The target is a helix-turn-helix transcriptional regulator from Enterococcus cecorum.

Target sequence: MNGYQKLKELRESKGLSIEEMAKLLGRTPKTYKRIEDGITLITGYNFLKRIKENFPDFDMNELYKS

Starting antibody Fv, numbered sequentially along each chain: VH: QVQLKESGPGILQPSQTLSLTCSFSGFSLSYGYGGVSWIRQPSGKGLEWLAHIEYEDEKSYNPSLKSRLKISKDTSNNQVFLKITSVDTADTATYYCVQGFGDYWGQGTSVTVSS VL: DIVLTQSPGSLAVSLGQRATISCRASESLLLFDLLFLHWYQQKPGQPPKLLIYRASFRASGIPDRFSGSGSRTDFTLTINPVEADDVATYYCQQDLGNPYTFGAGTKLEIK

All structures and binding changes described here are computed predictions, not measurements.

Q: Is the variant with heavy-chain Y55Q and light-chain D33S and R54F predicted to bind the target more strongly?

A: No, it appears to bind far more weakly than the starting design. Light-chain D33 in CDR-L1 normally forms a salt bridge with target K52, light-chain R54 in CDR-L2 hydrogen-bonds to target Y64, and heavy-chain Y55 in CDR-H2 only grazes target T31. Losing the polar links may be costly, but the variant cannot be placed reliably and no mutation can be singled out.

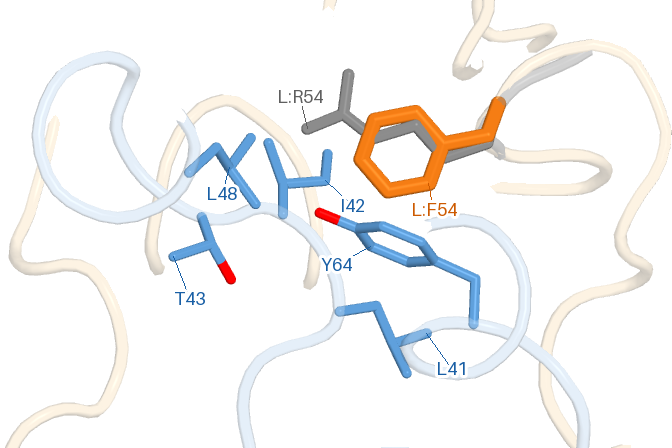
Light-chain R54F overlaid on the earlier pose near target I42, T43 and Y64, with the old side chain gray, the new one orange and target residues blue. Here and below, any dashes link polar atoms that lie close in one sampled model; only those that persist from model to model count as bonds in the text.

Q: Could light-chain F36I give the binder a tighter hold on the target?

A: No, the predicted hold is much looser, and the binding position becomes uncertain. Light-chain F36 in CDR-L1 rests against L48 on a target helix. Isoleucine is also hydrophobic, so the ring's reach and flat shape probably matter.

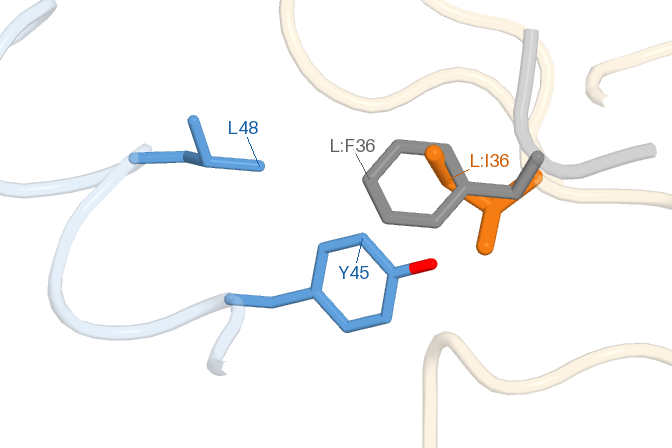
Light-chain F36I beside target Y45 and L48.

Q: What is the predicted binding consequence of heavy-chain Y31T and Y33I with light-chain F57L?

A: None. In CDR-H1, both tyrosines lie against target R34, which their smaller replacements merely brush. In CDR-L2, leucine keeps the phenylalanine's contact with target Y64 but loses target K65. New contacts, including a hydrogen bond from heavy-chain E56 to target T28, may offset these losses. The starting design remains the running best.

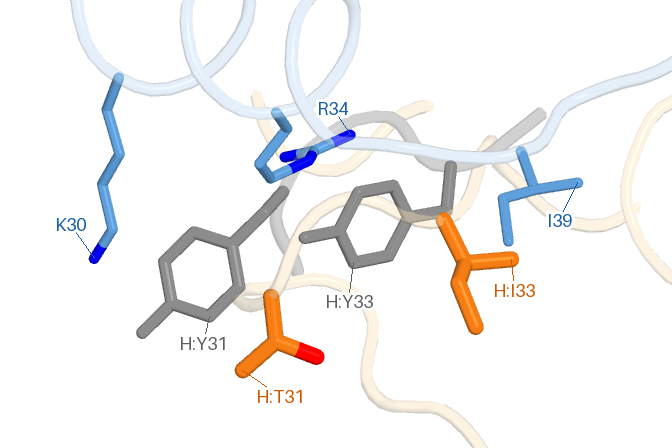
Heavy-chain Y33I and Y31T near target K30, R34 and I39.

Q: Is heavy-chain Y33I with light-chain L31P and G97E predicted to bind more strongly?

A: Yes, it appears to bind more strongly, and all three mutations enter the running best. Heavy-chain position 33 trades target R34 and I39 for a largely hydrophobic set of target residues, Y4, I35, T43 and F47. Light-chain P31 in CDR-L1 keeps the leucine's contact with target Y45, while position 97 in CDR-L3 makes no lasting contact before or after. Light-chain F36 and L96 now also reach target Y45. Better nonpolar packing may explain the gain, though the credit belongs to the group.

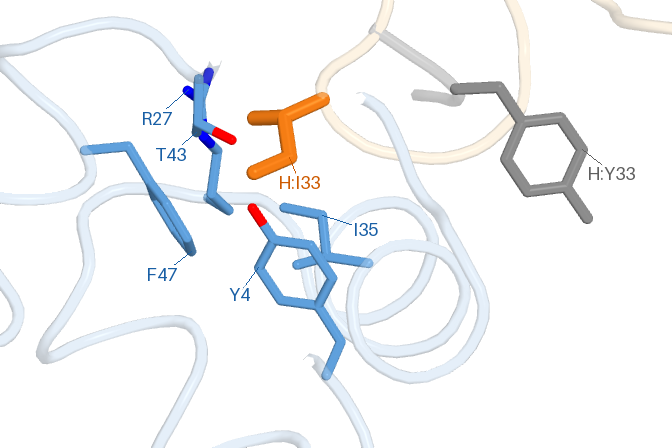
Heavy-chain Y33I near target Y4, I35, T43 and F47, with the old binder overlaid on the new pose.

Q: Could heavy-chain F27W tighten the hold?

A: Yes, a tighter hold is predicted, and the mutation is carried forward. Neither ring at this CDR-H1 position touches the target consistently. However, nearby heavy-chain Y31 gains contact with target K33 and a hydrogen bond to target D37, while heavy-chain I33 leaves target I35 and F47. The larger ring may act indirectly by repositioning the loop.

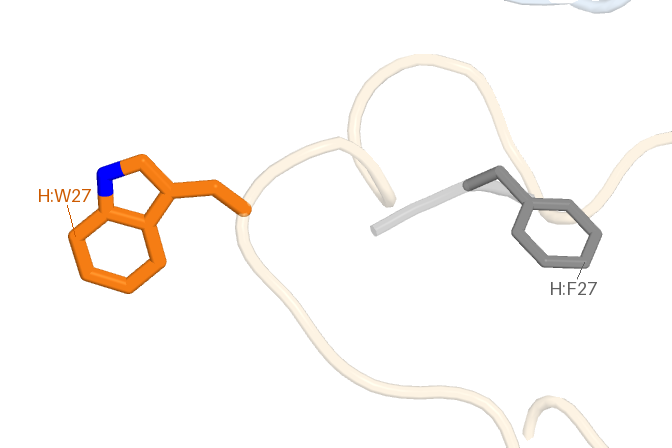
Heavy-chain F27W, with the old binder overlaid on the new pose and no target residue close enough to draw.

Q: What does heavy-chain Y31F do to predicted binding?

A: Decline, and a steep one. In the running best, the tyrosine lies against target K33, R34, D37 and I39 and hydrogen-bonds to D37. Phenylalanine lacks the hydroxyl and only skims target T31, and the backbone bond from heavy-chain G32 to target R34 disappears too. The hydroxyl seems to anchor this arrangement. That could explain why threonine was tolerated in an earlier combination, before the D37 bond had formed.

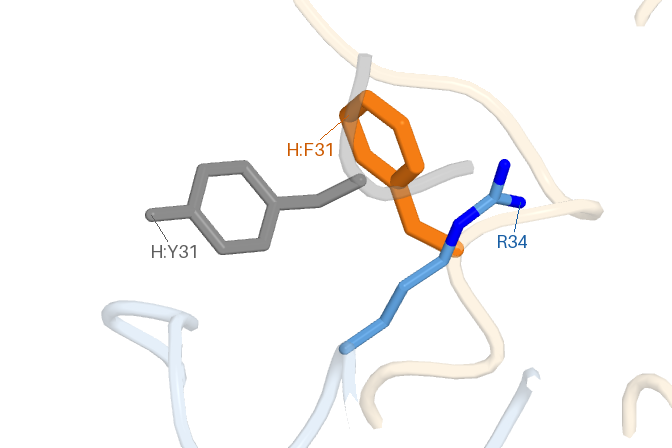
Heavy-chain Y31F near target R34, with the old binder overlaid on the new pose.

Q: Is the light-chain D95S variant expected to bind more strongly?

A: No, it appears to bind far more weakly. The CDR-L3 aspartate has only glancing contact with target I42 and T43, as serine does with target I42 and Y45. That small local change does not explain the result, but across the interface heavy-chain Y31 loses target K33 and D37, suggesting a wider shift.

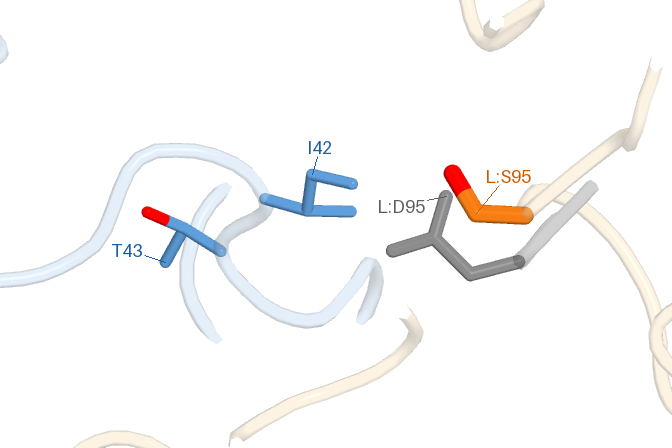
Light-chain D95S beside target I42 and T43.

Q: Could heavy-chain E56D give a tighter hold?

A: No, the modelled hold is looser. This CDR-H2 glutamate forms a salt bridge with target R27 and hydrogen bonds with target T28 and T31. Aspartate keeps the charge but is one carbon shorter, apparently too short for those bonds, and just grazes target R27 and T31. Heavy-chain Y31 also loses its bond to target D37.

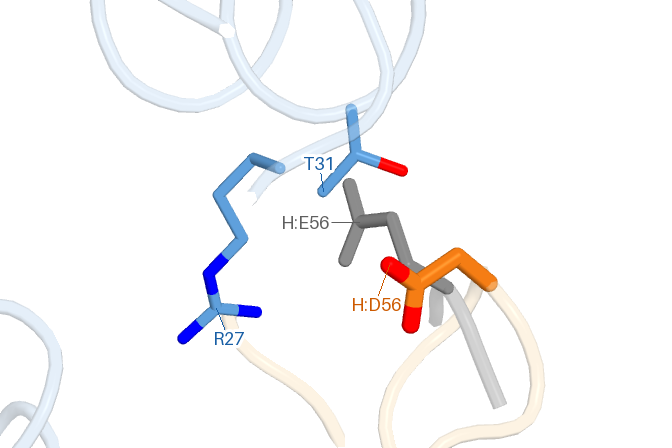
Heavy-chain E56D near target R27 and T31, with the old binder overlaid on the new pose.

Q: How does predicted binding respond to heavy-chain S30F?

A: Decline, by a wide margin. The CDR-H1 serine lightly touches target K30, whereas phenylalanine finds no lasting partner. Next door, heavy-chain Y31 loses target K33 and D37, so the bulky ring may disturb the loop.

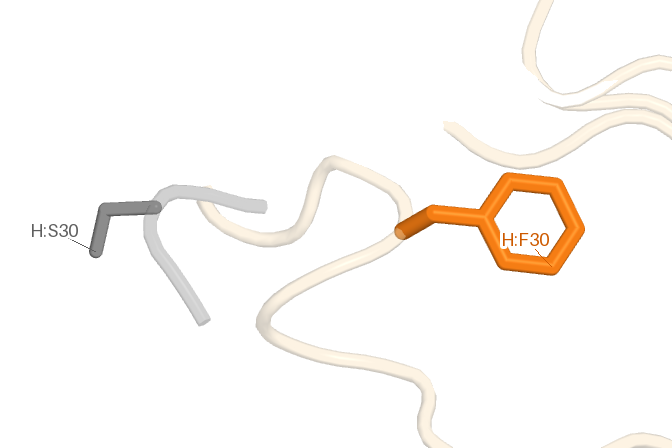
Heavy-chain S30F, with the old binder overlaid on the new pose and no target residue close enough to draw.

Q: Is light-chain R58H predicted to strengthen binding?

A: No, it appears comparable, and the running best is unchanged. The CDR-L2 arginine only brushes target N2, and histidine makes no persistent contact. This peripheral position seems to contribute little.

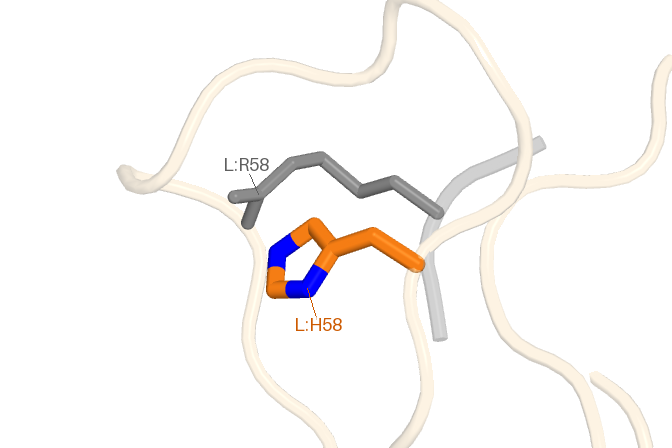
Light-chain R58H, with no target residue close enough to draw.

Q: Could heavy-chain Y104H tighten the hold?

A: No, a much looser hold is expected. The CDR-H3 tyrosine makes faint contact with target I39, which histidine loses. That seems too little to explain the drop. Heavy-chain Y31 again loses target K33 and D37, so the larger ring may help support the overall pose.

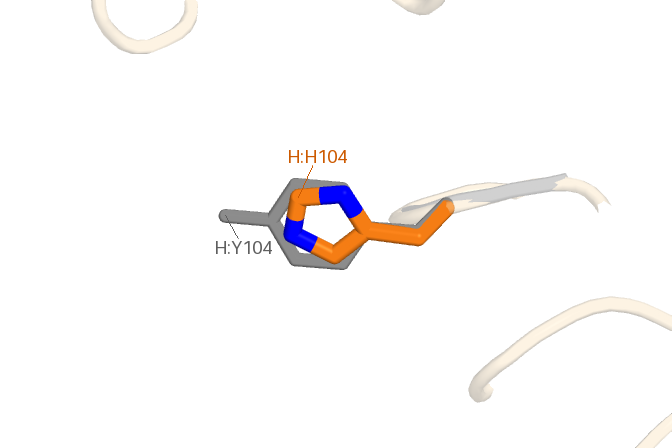
Heavy-chain Y104H, with the old binder overlaid on the new pose and no target residue close enough to draw.

Q: What verdict describes the predicted effect of heavy-chain E58L on binding?

A: Decline. The CDR-H2 glutamate hydrogen-bonds to target N46, while leucine's side chain cannot form such bonds and only skims target R27. Heavy-chain Y31 and G32 also lose their bonds to target D37 and R34. A polar side chain seems better suited here.

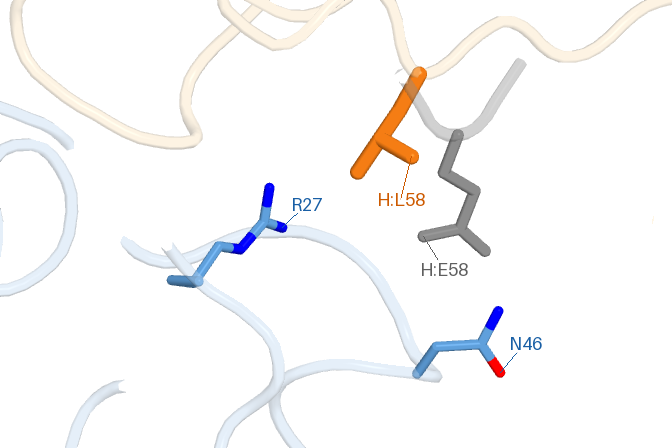
Heavy-chain E58L near target R27 and N46.

Q: Is the heavy-chain I33D variant predicted to bind more strongly?

A: No, it appears to bind far more weakly. In the running best, the isoleucine only grazes target R34. Aspartate gains a salt bridge to that residue and a backbone hydrogen bond to target T40, but heavy-chain Y31 loses target K33 and D37. The new salt bridge may draw the loop out of a more favorable arrangement.

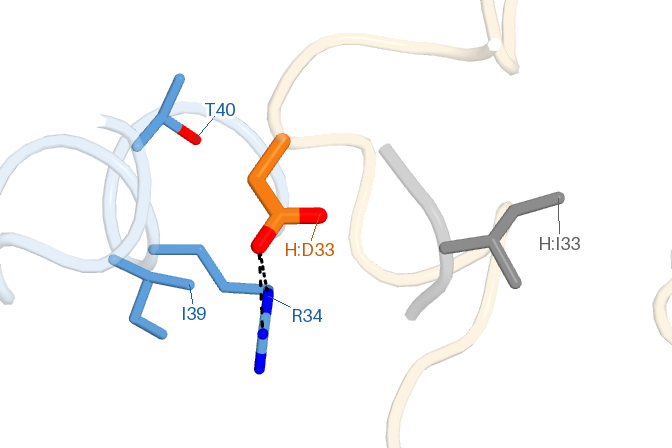
Heavy-chain I33D near target R34, I39 and T40, with the old binder overlaid on the new pose.

Q: Could light-chain Y53L give a tighter hold?

A: Yes, the predicted hold is tighter, and this becomes the running best. The framework tyrosine, just before CDR-L2, hydrogen-bonds to the backbone of target G3 and touches target I42 and Y64. Leucine keeps only Y64, but light-chain D33 gains contact with target M60 and light-chain F57 with target N61. The smaller side chain may let the light-chain loops settle better against the target's C-terminal end.

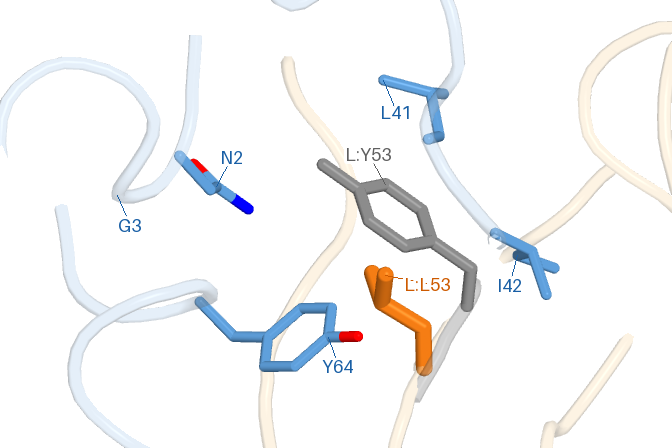
Light-chain Y53L near target G3, I42 and Y64.

Q: What is the predicted binding consequence of heavy-chain G32F with light-chain R54A and F57V?

A: Decline, and a large one, leaving no dependable pose. Heavy-chain G32 normally bonds through its backbone to target R34. Light-chain R54 hydrogen-bonds to target Y64 and the backbone of target T43, and light-chain F57 lies against target N61, Y64 and K65. Crowding CDR-H1 or trimming CDR-L2 could each hurt, but their effects cannot be separated.

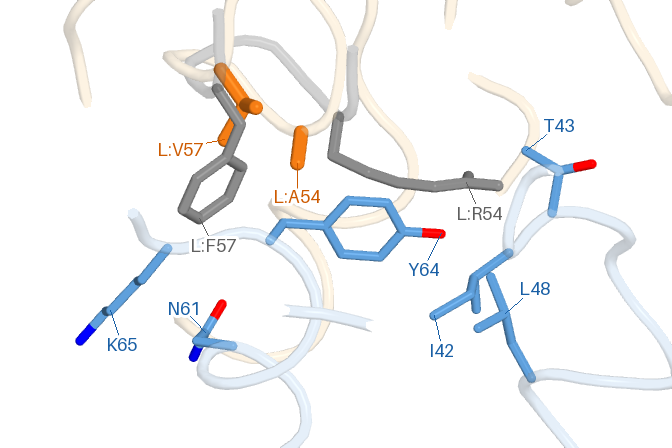
Light-chain R54A and F57V near target T43, N61, Y64 and K65.

Q: With light-chain L53 now in place, is heavy-chain E56D predicted to bind more strongly?

A: No, it again appears to bind more weakly. Glutamate hydrogen-bonds to target T28 and T31, while aspartate keeps no stable contact. Heavy-chain G32 and Y55 pick up bonds to target R27, but heavy-chain Y31 loses target K33 and D37. The repeat supports the idea that reach matters.

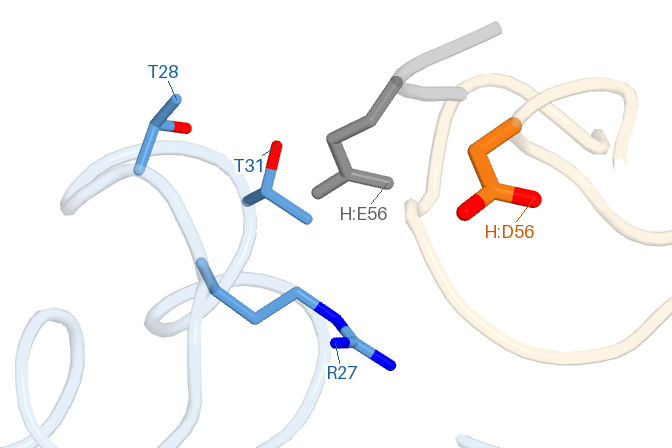
Heavy-chain E56D near target R27, T28 and T31.

Q: Could light-chain L96V tighten the hold?

A: No, the predicted hold stays similar, and leucine is retained. Both side chains at this CDR-L3 position sit against target Y45, so a smaller hydrophobic group seems sufficient.

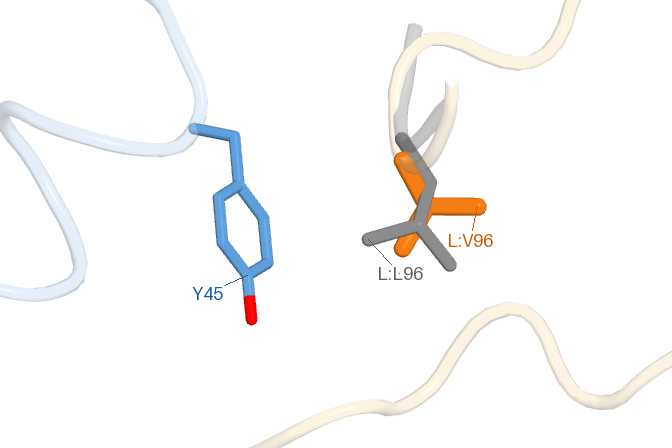
Light-chain L96V beside target Y45.

Q: What does heavy-chain E56Q do to predicted binding?

A: Decline. Glutamine matches glutamate's length but lacks its charge. It loses the hydrogen bonds to target T28 and T31, only brushing target G26, R27 and T28, and heavy-chain Y31 again lets go of target K33 and D37. Together with the aspartate results, this suggests the site needs both length and a carboxylate.

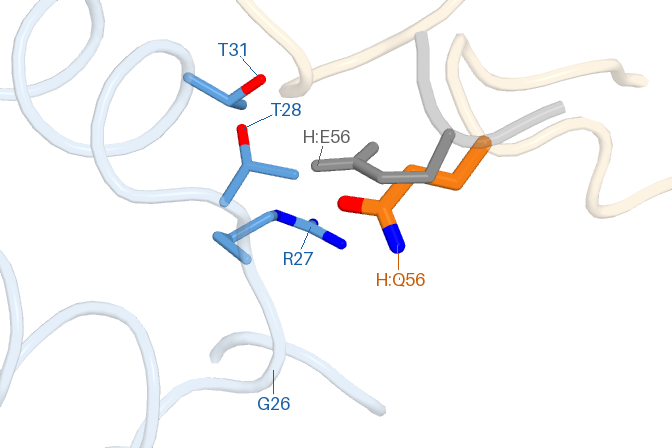
Heavy-chain E56Q near target G26, R27, T28 and T31.

Q: Which design is best overall?

A: The one carrying heavy-chain F27W and Y33I with light-chain L31P, Y53L and G97E. It is predicted to bind far more strongly than the starting design, with a confidently modelled interface.

Final sequence: VH: QVQLKESGPGILQPSQTLSLTCSFSGWSLSYGIGGVSWIRQPSGKGLEWLAHIEYEDEKSYNPSLKSRLKISKDTSNNQVFLKITSVDTADTATYYCVQGFGDYWGQGTSVTVSS VL: DIVLTQSPGSLAVSLGQRATISCRASESLLPFDLLFLHWYQQKPGQPPKLLILRASFRASGIPDRFSGSGSRTDFTLTINPVEADDVATYYCQQDLENPYTFGAGTKLEIK

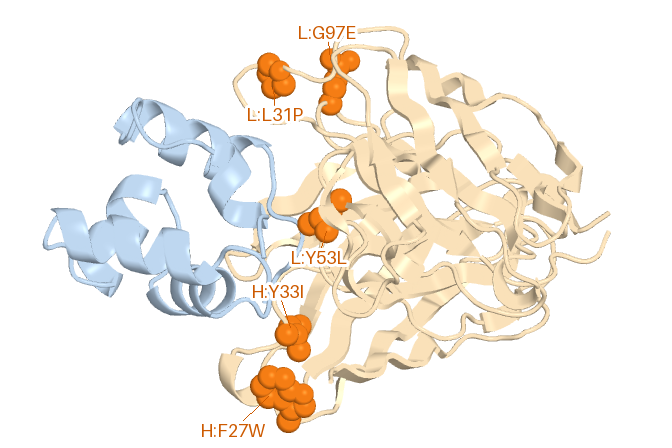
The final complex, with the target pale blue, the binder pale orange and side chains that differ from the start shown as orange spheres.

Q: What does this target want from a binder?

A: The predictions favor hydrophobic cover over target Y45, L48, M60 and Y64, supplied by light-chain F32, L34, F36, L53 and F57, with a ring at position 36 and leucine over tyrosine at 53. Light-chain D33 and R54 add polar links to target K52 and Y64. On the target loop at L41 to G44, heavy-chain F101 provides packing and D103 bonds to the backbone.

Along the target helix bearing T31 to D37, the predictions favor a tyrosine at heavy-chain 31 to bond with target D37, apparently helped by heavy-chain W27, and a glutamate at heavy-chain 56 for target T28 and T31. They disfavor shortening or neutralizing that glutamate, a bulky ring at heavy-chain 30, aspartate at heavy-chain 33 and leucine at heavy-chain 58. Even light-chain D95 and heavy-chain Y104, which had little direct contact when mutated, are best kept. Many weaker variants share the loss of the bond from heavy-chain Y31 to target D37, so new contacts that come at its expense are best avoided.